Engineer: The target is the epsilon chain of ATP synthase from Clostridia. Its sequence is: MAKPFQLEILTPERSFYRGECISVIVPVSDGMLGIMANHTPMTAAITDGEVVFTLPDGSKIPCAVTQGMIDVSAARVRVLCDSALHPDEINAEAERKQAEAAALKLREKLGHRDYVLSKLTFAKATNHLRVKQHNS

The starting design, a 68-residue minibinder, is: NDEPGPDDTEEERKRKRRRRLIKKIMALLAEPKRVRAKYGPSAFRRRLVRAIRRRINSYLEQIVALIA

What site does it cover?

Analyst: A set of strands and adjoining loops. Binder helix 1 lies against the target's Pro12 loop and reaches across to Gly68 and Met69, while helix 2 covers target Leu10, Arg78 and Leu80. All structures and binding effects here come from computation, not measurement.

Engineer: Is it correct that M26T outperforms the starting design?

Analyst: No, it is predicted to underperform. Met26, on binder helix 1, rests against target Gly68. A long, flexible side chain may suit the space beside a glycine better than short, polar threonine. That is an inference, since the candidate has no reliable bound position.

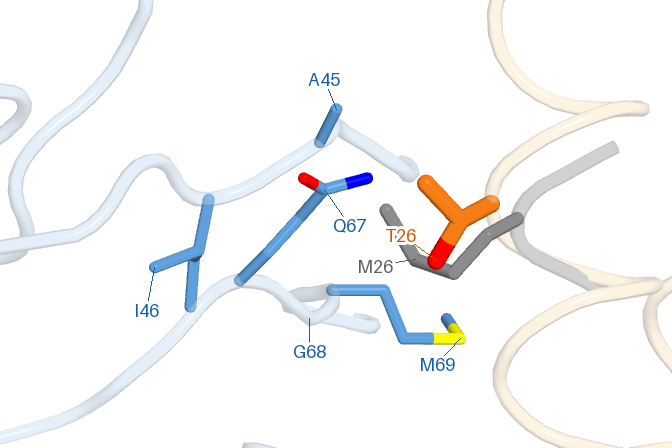
M26T, with the old side chain gray, the new one orange, and target residues including Gln67, Gly68 and Met69 blue. Here and below, any dashes link polar atoms that lie close in one sampled model; the text goes by what most predictions agree on, which may be fewer bonds.

Engineer: Does R19N retain, exceed or fall short of the starting design's binding?

Analyst: It falls short in the prediction. Binder Arg19, on helix 1, touches target Pro12 and forms salt bridges with Glu13 and Asp82. Asparagine has less reach, less surface and no charge, but its placement is too uncertain to show which matters.

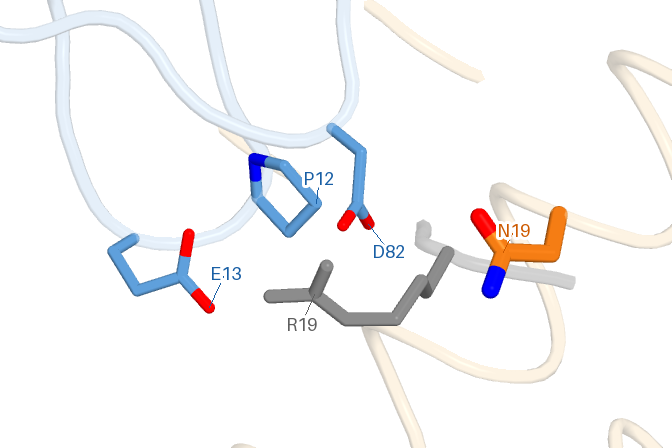
R19N beside target Pro12, Glu13 and Asp82.

Engineer: True or false: I56L costs some binding.

Analyst: True, predicted binding is lost. Ile56, on binder helix 2, only grazes target Met69, and the leucine candidate cannot be placed with confidence. The contacts don't explain this loss.

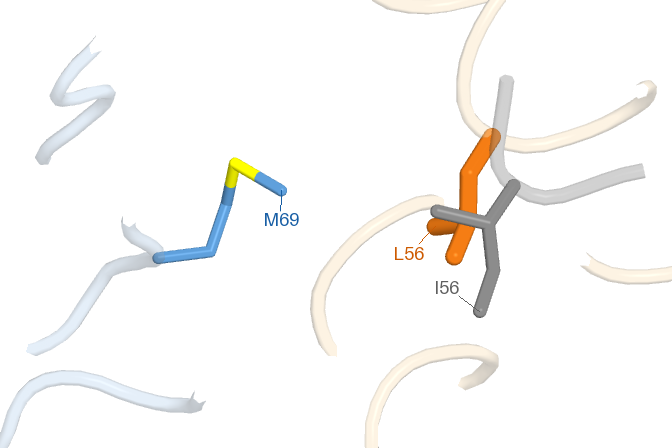
I56L near target Met69.

Engineer: Does I67Y outperform the starting design?

Analyst: Yes, by a large predicted margin, and it becomes the working design. At the end of binder helix 2, Ile67 touches target Leu10. Tyrosine keeps that contact, reaches target Arg14 and Ser15, and hydrogen-bonds to the Thr11 backbone. Fuller coverage of this patch probably helps, even though binder Ile22 loses touch with target Leu80.

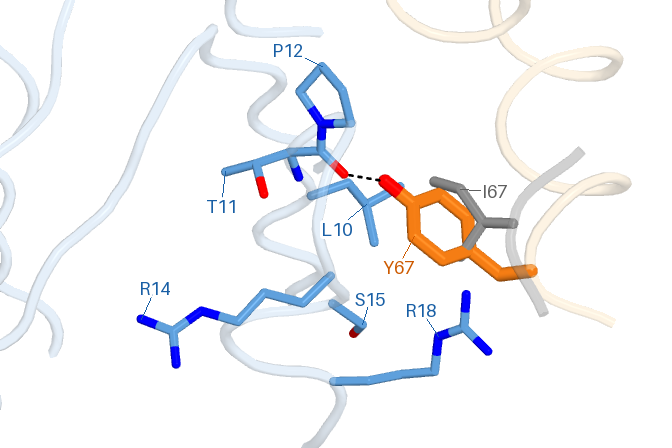
I67Y with target Leu10, Thr11, Arg14 and Ser15.

Engineer: Does V64E match, exceed or fall short of the working design?

Analyst: It matches it in predicted binding, so valine stays. Val64, on binder helix 2, leans on target Arg78. Glutamate adds salt bridges to target Arg76 and Arg78 but sits near the negatively charged Glu8, so attraction and repulsion may cancel.

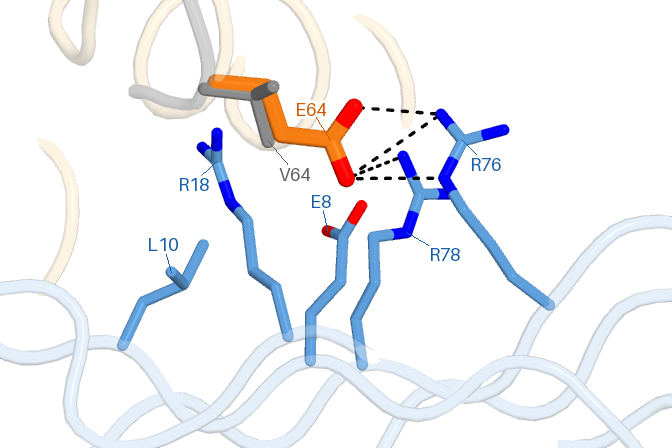
V64E among target Glu8, Arg76 and Arg78.

Engineer: True or false: V64N gives up some binding.

Analyst: False; modelled binding is retained. Asparagine trades valine's packing for hydrogen bonds to target Glu8 and Arg78, and binder Met26 and Leu60 pick up target Met69. Polar groups must shed water to pair up, which may explain the lack of gain.

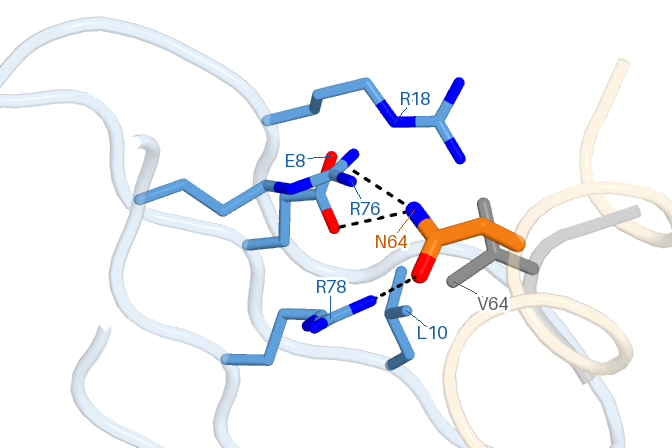
V64N with target Glu8, Arg76 and Arg78.

Engineer: Is it fair to say A51K beats the working design?

Analyst: No, the two are predicted to be on par. Position 51, on binder helix 2, makes no lasting target contact as alanine or lysine, so the added charge apparently has nothing to act on.

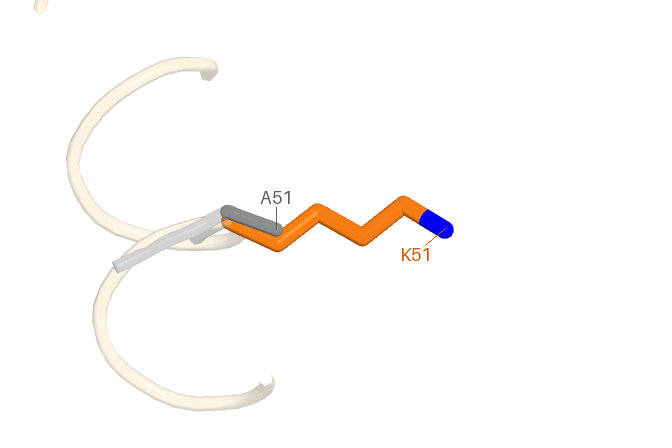
A51K, with no target residue close enough to draw.

Engineer: Where does R18D land: above, level with or below the working design?

Analyst: Far below it in predicted binding. The binder's Arg18, on helix 1, lies against target Pro12 and hydrogen-bonds to its backbone. Aspartate's short side chain cannot donate that bond, and it brings negative charge toward a loop carrying target Glu13. Either could hurt, though no dependable bound structure emerges to confirm it.

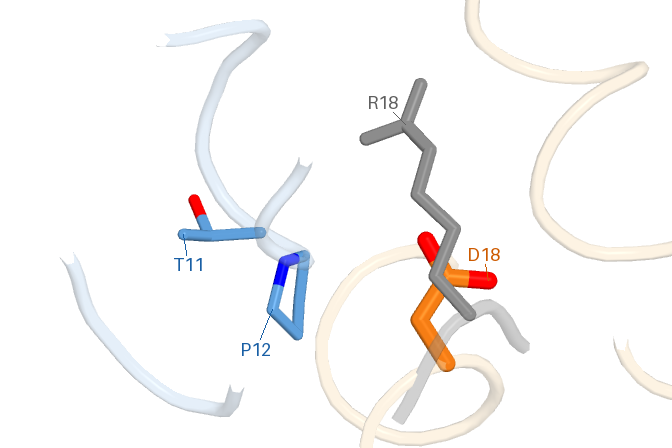
R18D beside target Thr11 and Pro12.

Engineer: True or false: P32R weakens binding.

Analyst: False; it gains predicted binding and joins I67Y in the working design. Pro32, on binder helix 1, has no steady target contact, whereas arginine hydrogen-bonds to the backbone of target Thr43. Removing proline may also ease the helix. The gain comes despite binder Glu61 losing its salt bridge to target Arg78 in this model.

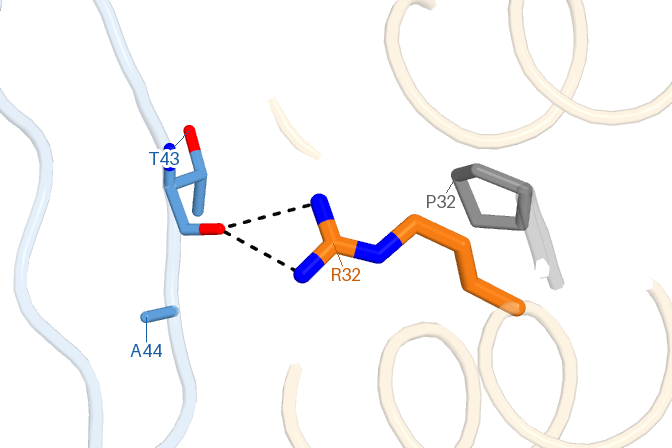
P32R near target Thr43 and Ala44.

Engineer: Is it correct that I22F outperforms that design?

Analyst: Correct, it is predicted to bind better, and the swap is carried forward. Ile22, on binder helix 1, touches only target Pro12. Phenylalanine also meets target Gly68, Leu80, Cys81 and Asp82, so its broad ring seems to fill space that isoleucine leaves open. Nearby, binder Met26 gains target Gln67, and binder Leu29 replaces Ile25 against target Met69.

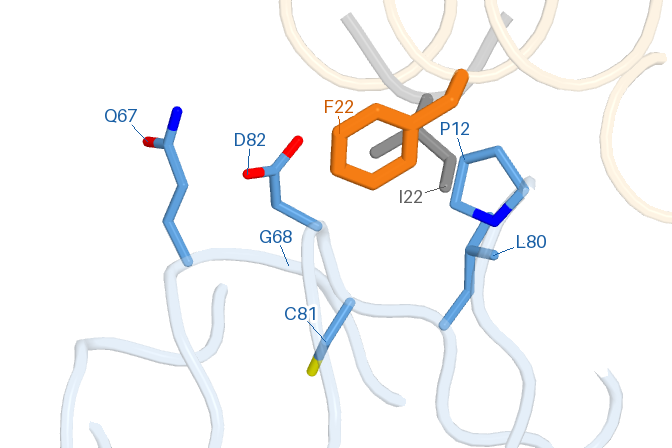
I22F among target Pro12, Gly68, Leu80, Cys81 and Asp82.

Engineer: Does Y67L retain, exceed or fall short of the working design's binding?

Analyst: It retains it, as modelled, and tyrosine stays. Leucine still contacts target Leu10 and Arg14 but lacks the bonds tyrosine now makes to the backbone of Thr11, Pro12 and Arg14. Binder Arg15 gains a salt bridge to target Glu13, which may compensate. Reaching Arg14, which the original isoleucine does not do, may matter more than the hydrogen bonds.

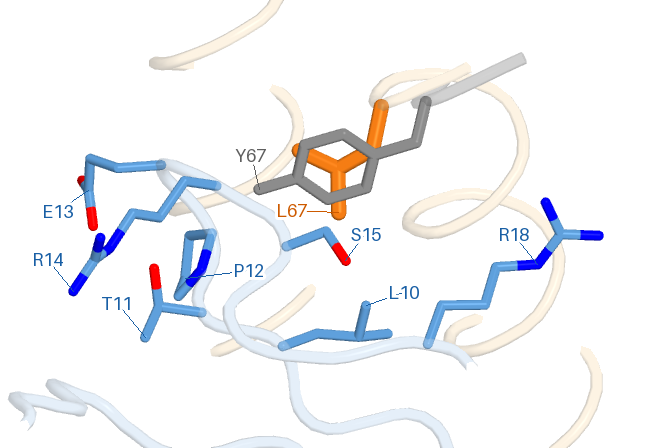
Y67L with target Leu10, Thr11, Pro12 and Arg14.

Engineer: True or false: R53Q sacrifices some binding.

Analyst: False; binding is expected to hold. Arg53, on binder helix 2, contacts target Met42, forms a salt bridge with Asp71, and hydrogen-bonds to Thr43 and the Val72 backbone. Glutamine keeps only the Thr43 bond, so the other contacts appear dispensable. With no gain, arginine stays.

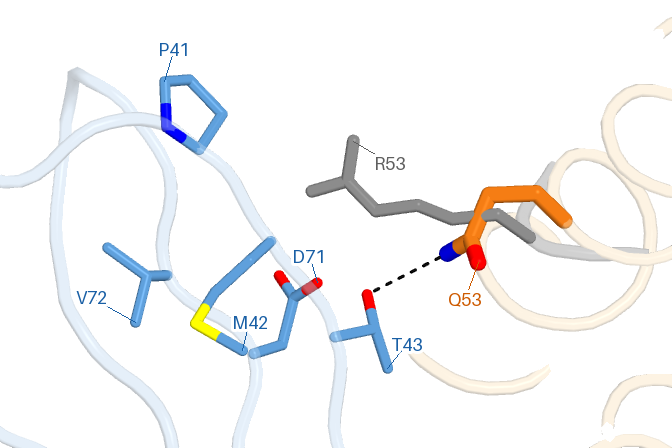
R53Q beside target Met42, Thr43, Asp71 and Val72.

Engineer: Does L60H outperform the working design?

Analyst: No, it underperforms in the prediction. Leu60, on binder helix 2, nestles among target Met69, Asp71, Arg78 and Leu80. Histidine keeps all but Asp71, while helix 1 contacts shift. A flat, polar ring probably suits the greasy methionine and leucine surface less well.

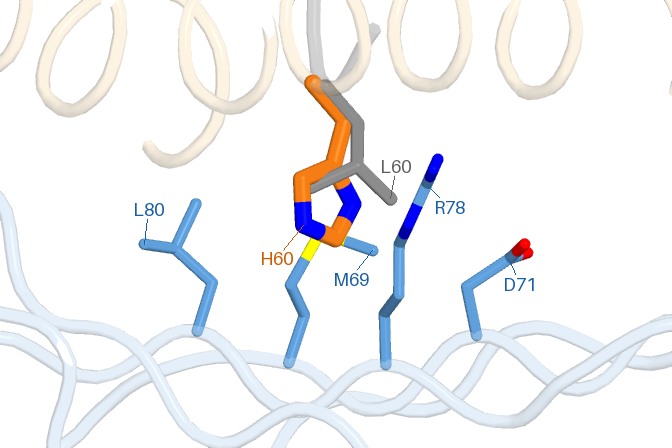
L60H among target Met69, Asp71, Arg78 and Leu80.

Engineer: Does V64I keep, raise or lower binding?

Analyst: It keeps predicted binding about the same. The binder's isoleucine holds valine's contact with target Arg78 and extends to Leu10. That extra nonpolar contact is apparently too small to matter.

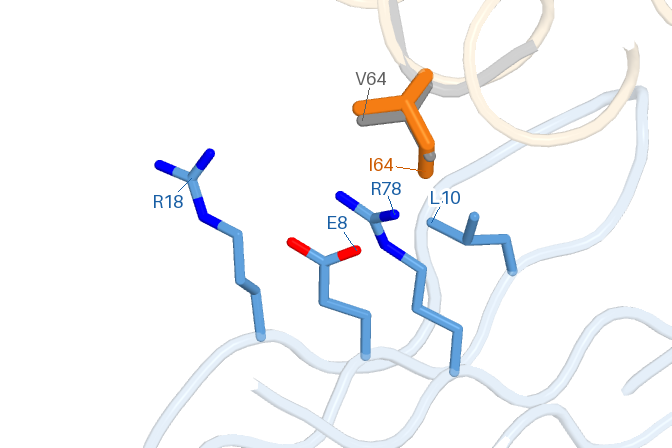
V64I near target Leu10 and Arg78.

Engineer: True or false: R19F costs the binder some of its hold.

Analyst: False; computed binding is retained, though not improved. Phenylalanine stays against target Pro12 without the salt bridges to Glu13 and Asp82, and binder Ile63 gains target Leu80. Set beside R19N, this suggests that covering Pro12 matters more than charge. The swaps are made in different designs, however, so the comparison is loose.

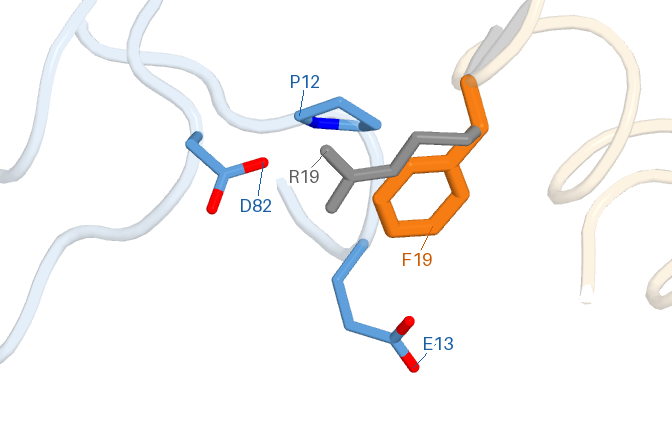
R19F beside target Pro12, Glu13 and Asp82.

Engineer: Is it correct that R15H binds better than the working design?

Analyst: No, predicted performance is on par. Arg15, on binder helix 1, touches target Glu13, and histidine touches Pro12 as well. Binder Arg19 meanwhile loses its salt bridge to target Glu13 and its bond to the Asp82 backbone, perhaps an even trade.

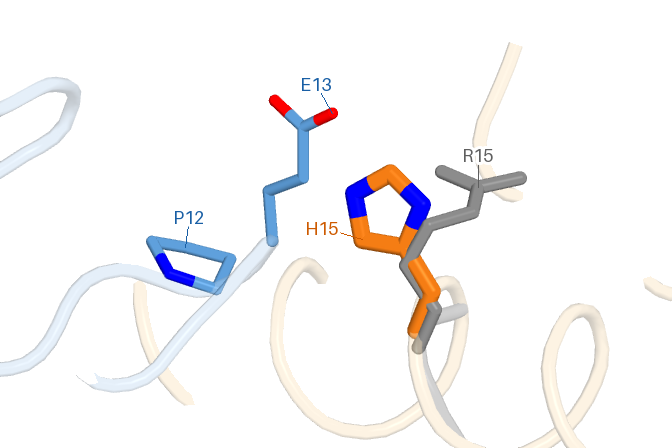
R15H with target Pro12 and Glu13.

Engineer: Does E61D exceed, match or trail the working design?

Analyst: It matches it in the prediction. Glu61, on binder helix 2, pairs with target Arg78 in the current model, and aspartate pairs with both Arg76 and Arg78. Binder Leu29 and Arg53 lose some packing, which may offset the added salt bridge.

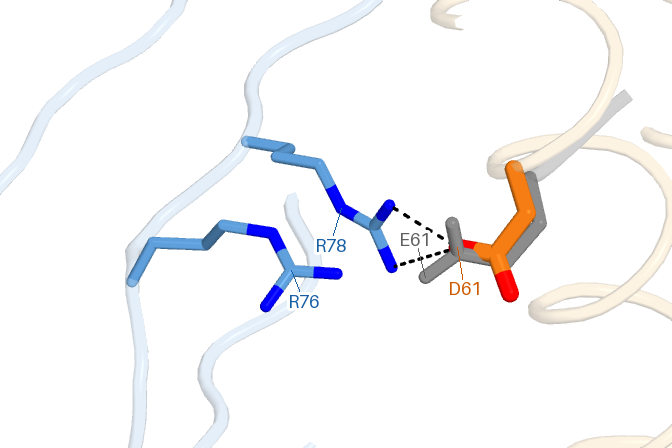
E61D near target Arg76 and Arg78.

Engineer: True or false: E61Q loses some binding.

Analyst: False; predicted binding holds. Neutral glutamine gives up the salt bridge and only brushes target Arg78. Together with E61D, that suggests charge pairing here contributes little.

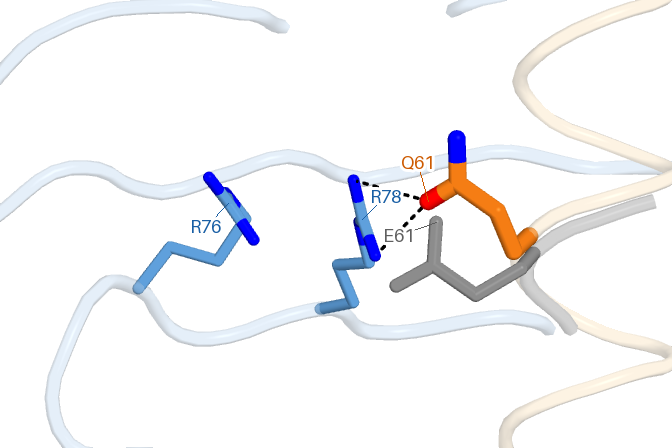
E61Q near target Arg76 and Arg78.

Engineer: Does R53K outperform the working design?

Analyst: No, it is computed to be on par, so arginine remains. Lysine keeps the hydrogen bond to target Thr43 and the salt bridge to Asp71, but loses the packing and the Val72 bond. Arginine, glutamine and lysine all bond to Thr43, though that doesn't prove the bond is needed.

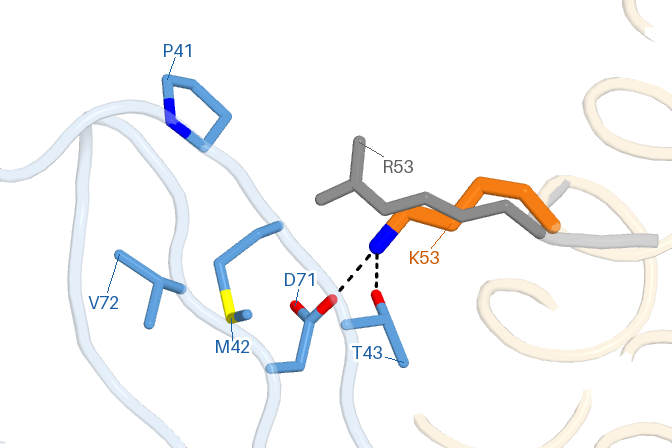
R53K beside target Met42, Thr43, Asp71 and Val72.

Engineer: Which design comes out best overall?

Analyst: The one carrying I22F, P32R and I67Y. It is predicted to bind far better than the start, with a confidently modelled interface. Its sequence is: NDEPGPDDTEEERKRKRRRRLFKKIMALLAERKRVRAKYGPSAFRRRLVRAIRRRINSYLEQIVALYA

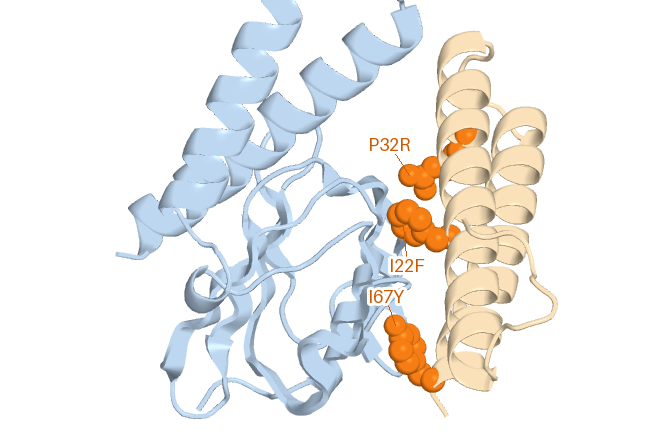
The whole final complex, with the target pale blue, the binder pale orange, and the side chains changed by I22F, P32R and I67Y as orange spheres.

Engineer: So what does this target want from a binder?

Analyst: The predictions favor well-fitted packing across the target's Leu10, Pro12, Gly68, Met69 and Leu80, supported by hydrogen bonds to its backbone. On binder helix 1, that means arginine at 18 for the target's Pro12 loop, an aromatic ring at 22, a long nonpolar side chain such as methionine at 26, and arginine at 32 to reach target Thr43. Binder position 19 appears to need enough bulk to cover target Pro12, from either arginine or phenylalanine.

On binder helix 2, they favor isoleucine at 56, leucine at 60, and a residue at 67 that spans target Leu10 and Arg14, as both tyrosine and leucine do. Binder positions 15, 51, 53, 61 and 64 tolerate the alternatives considered, and extra salt bridges to target Arg76 and Arg78 bring no predicted gain.

The predictions argue most strongly against aspartate at binder position 18. They also disfavor short polar side chains at 19 and 26, histidine at 60, and even the conservative swap to leucine at 56.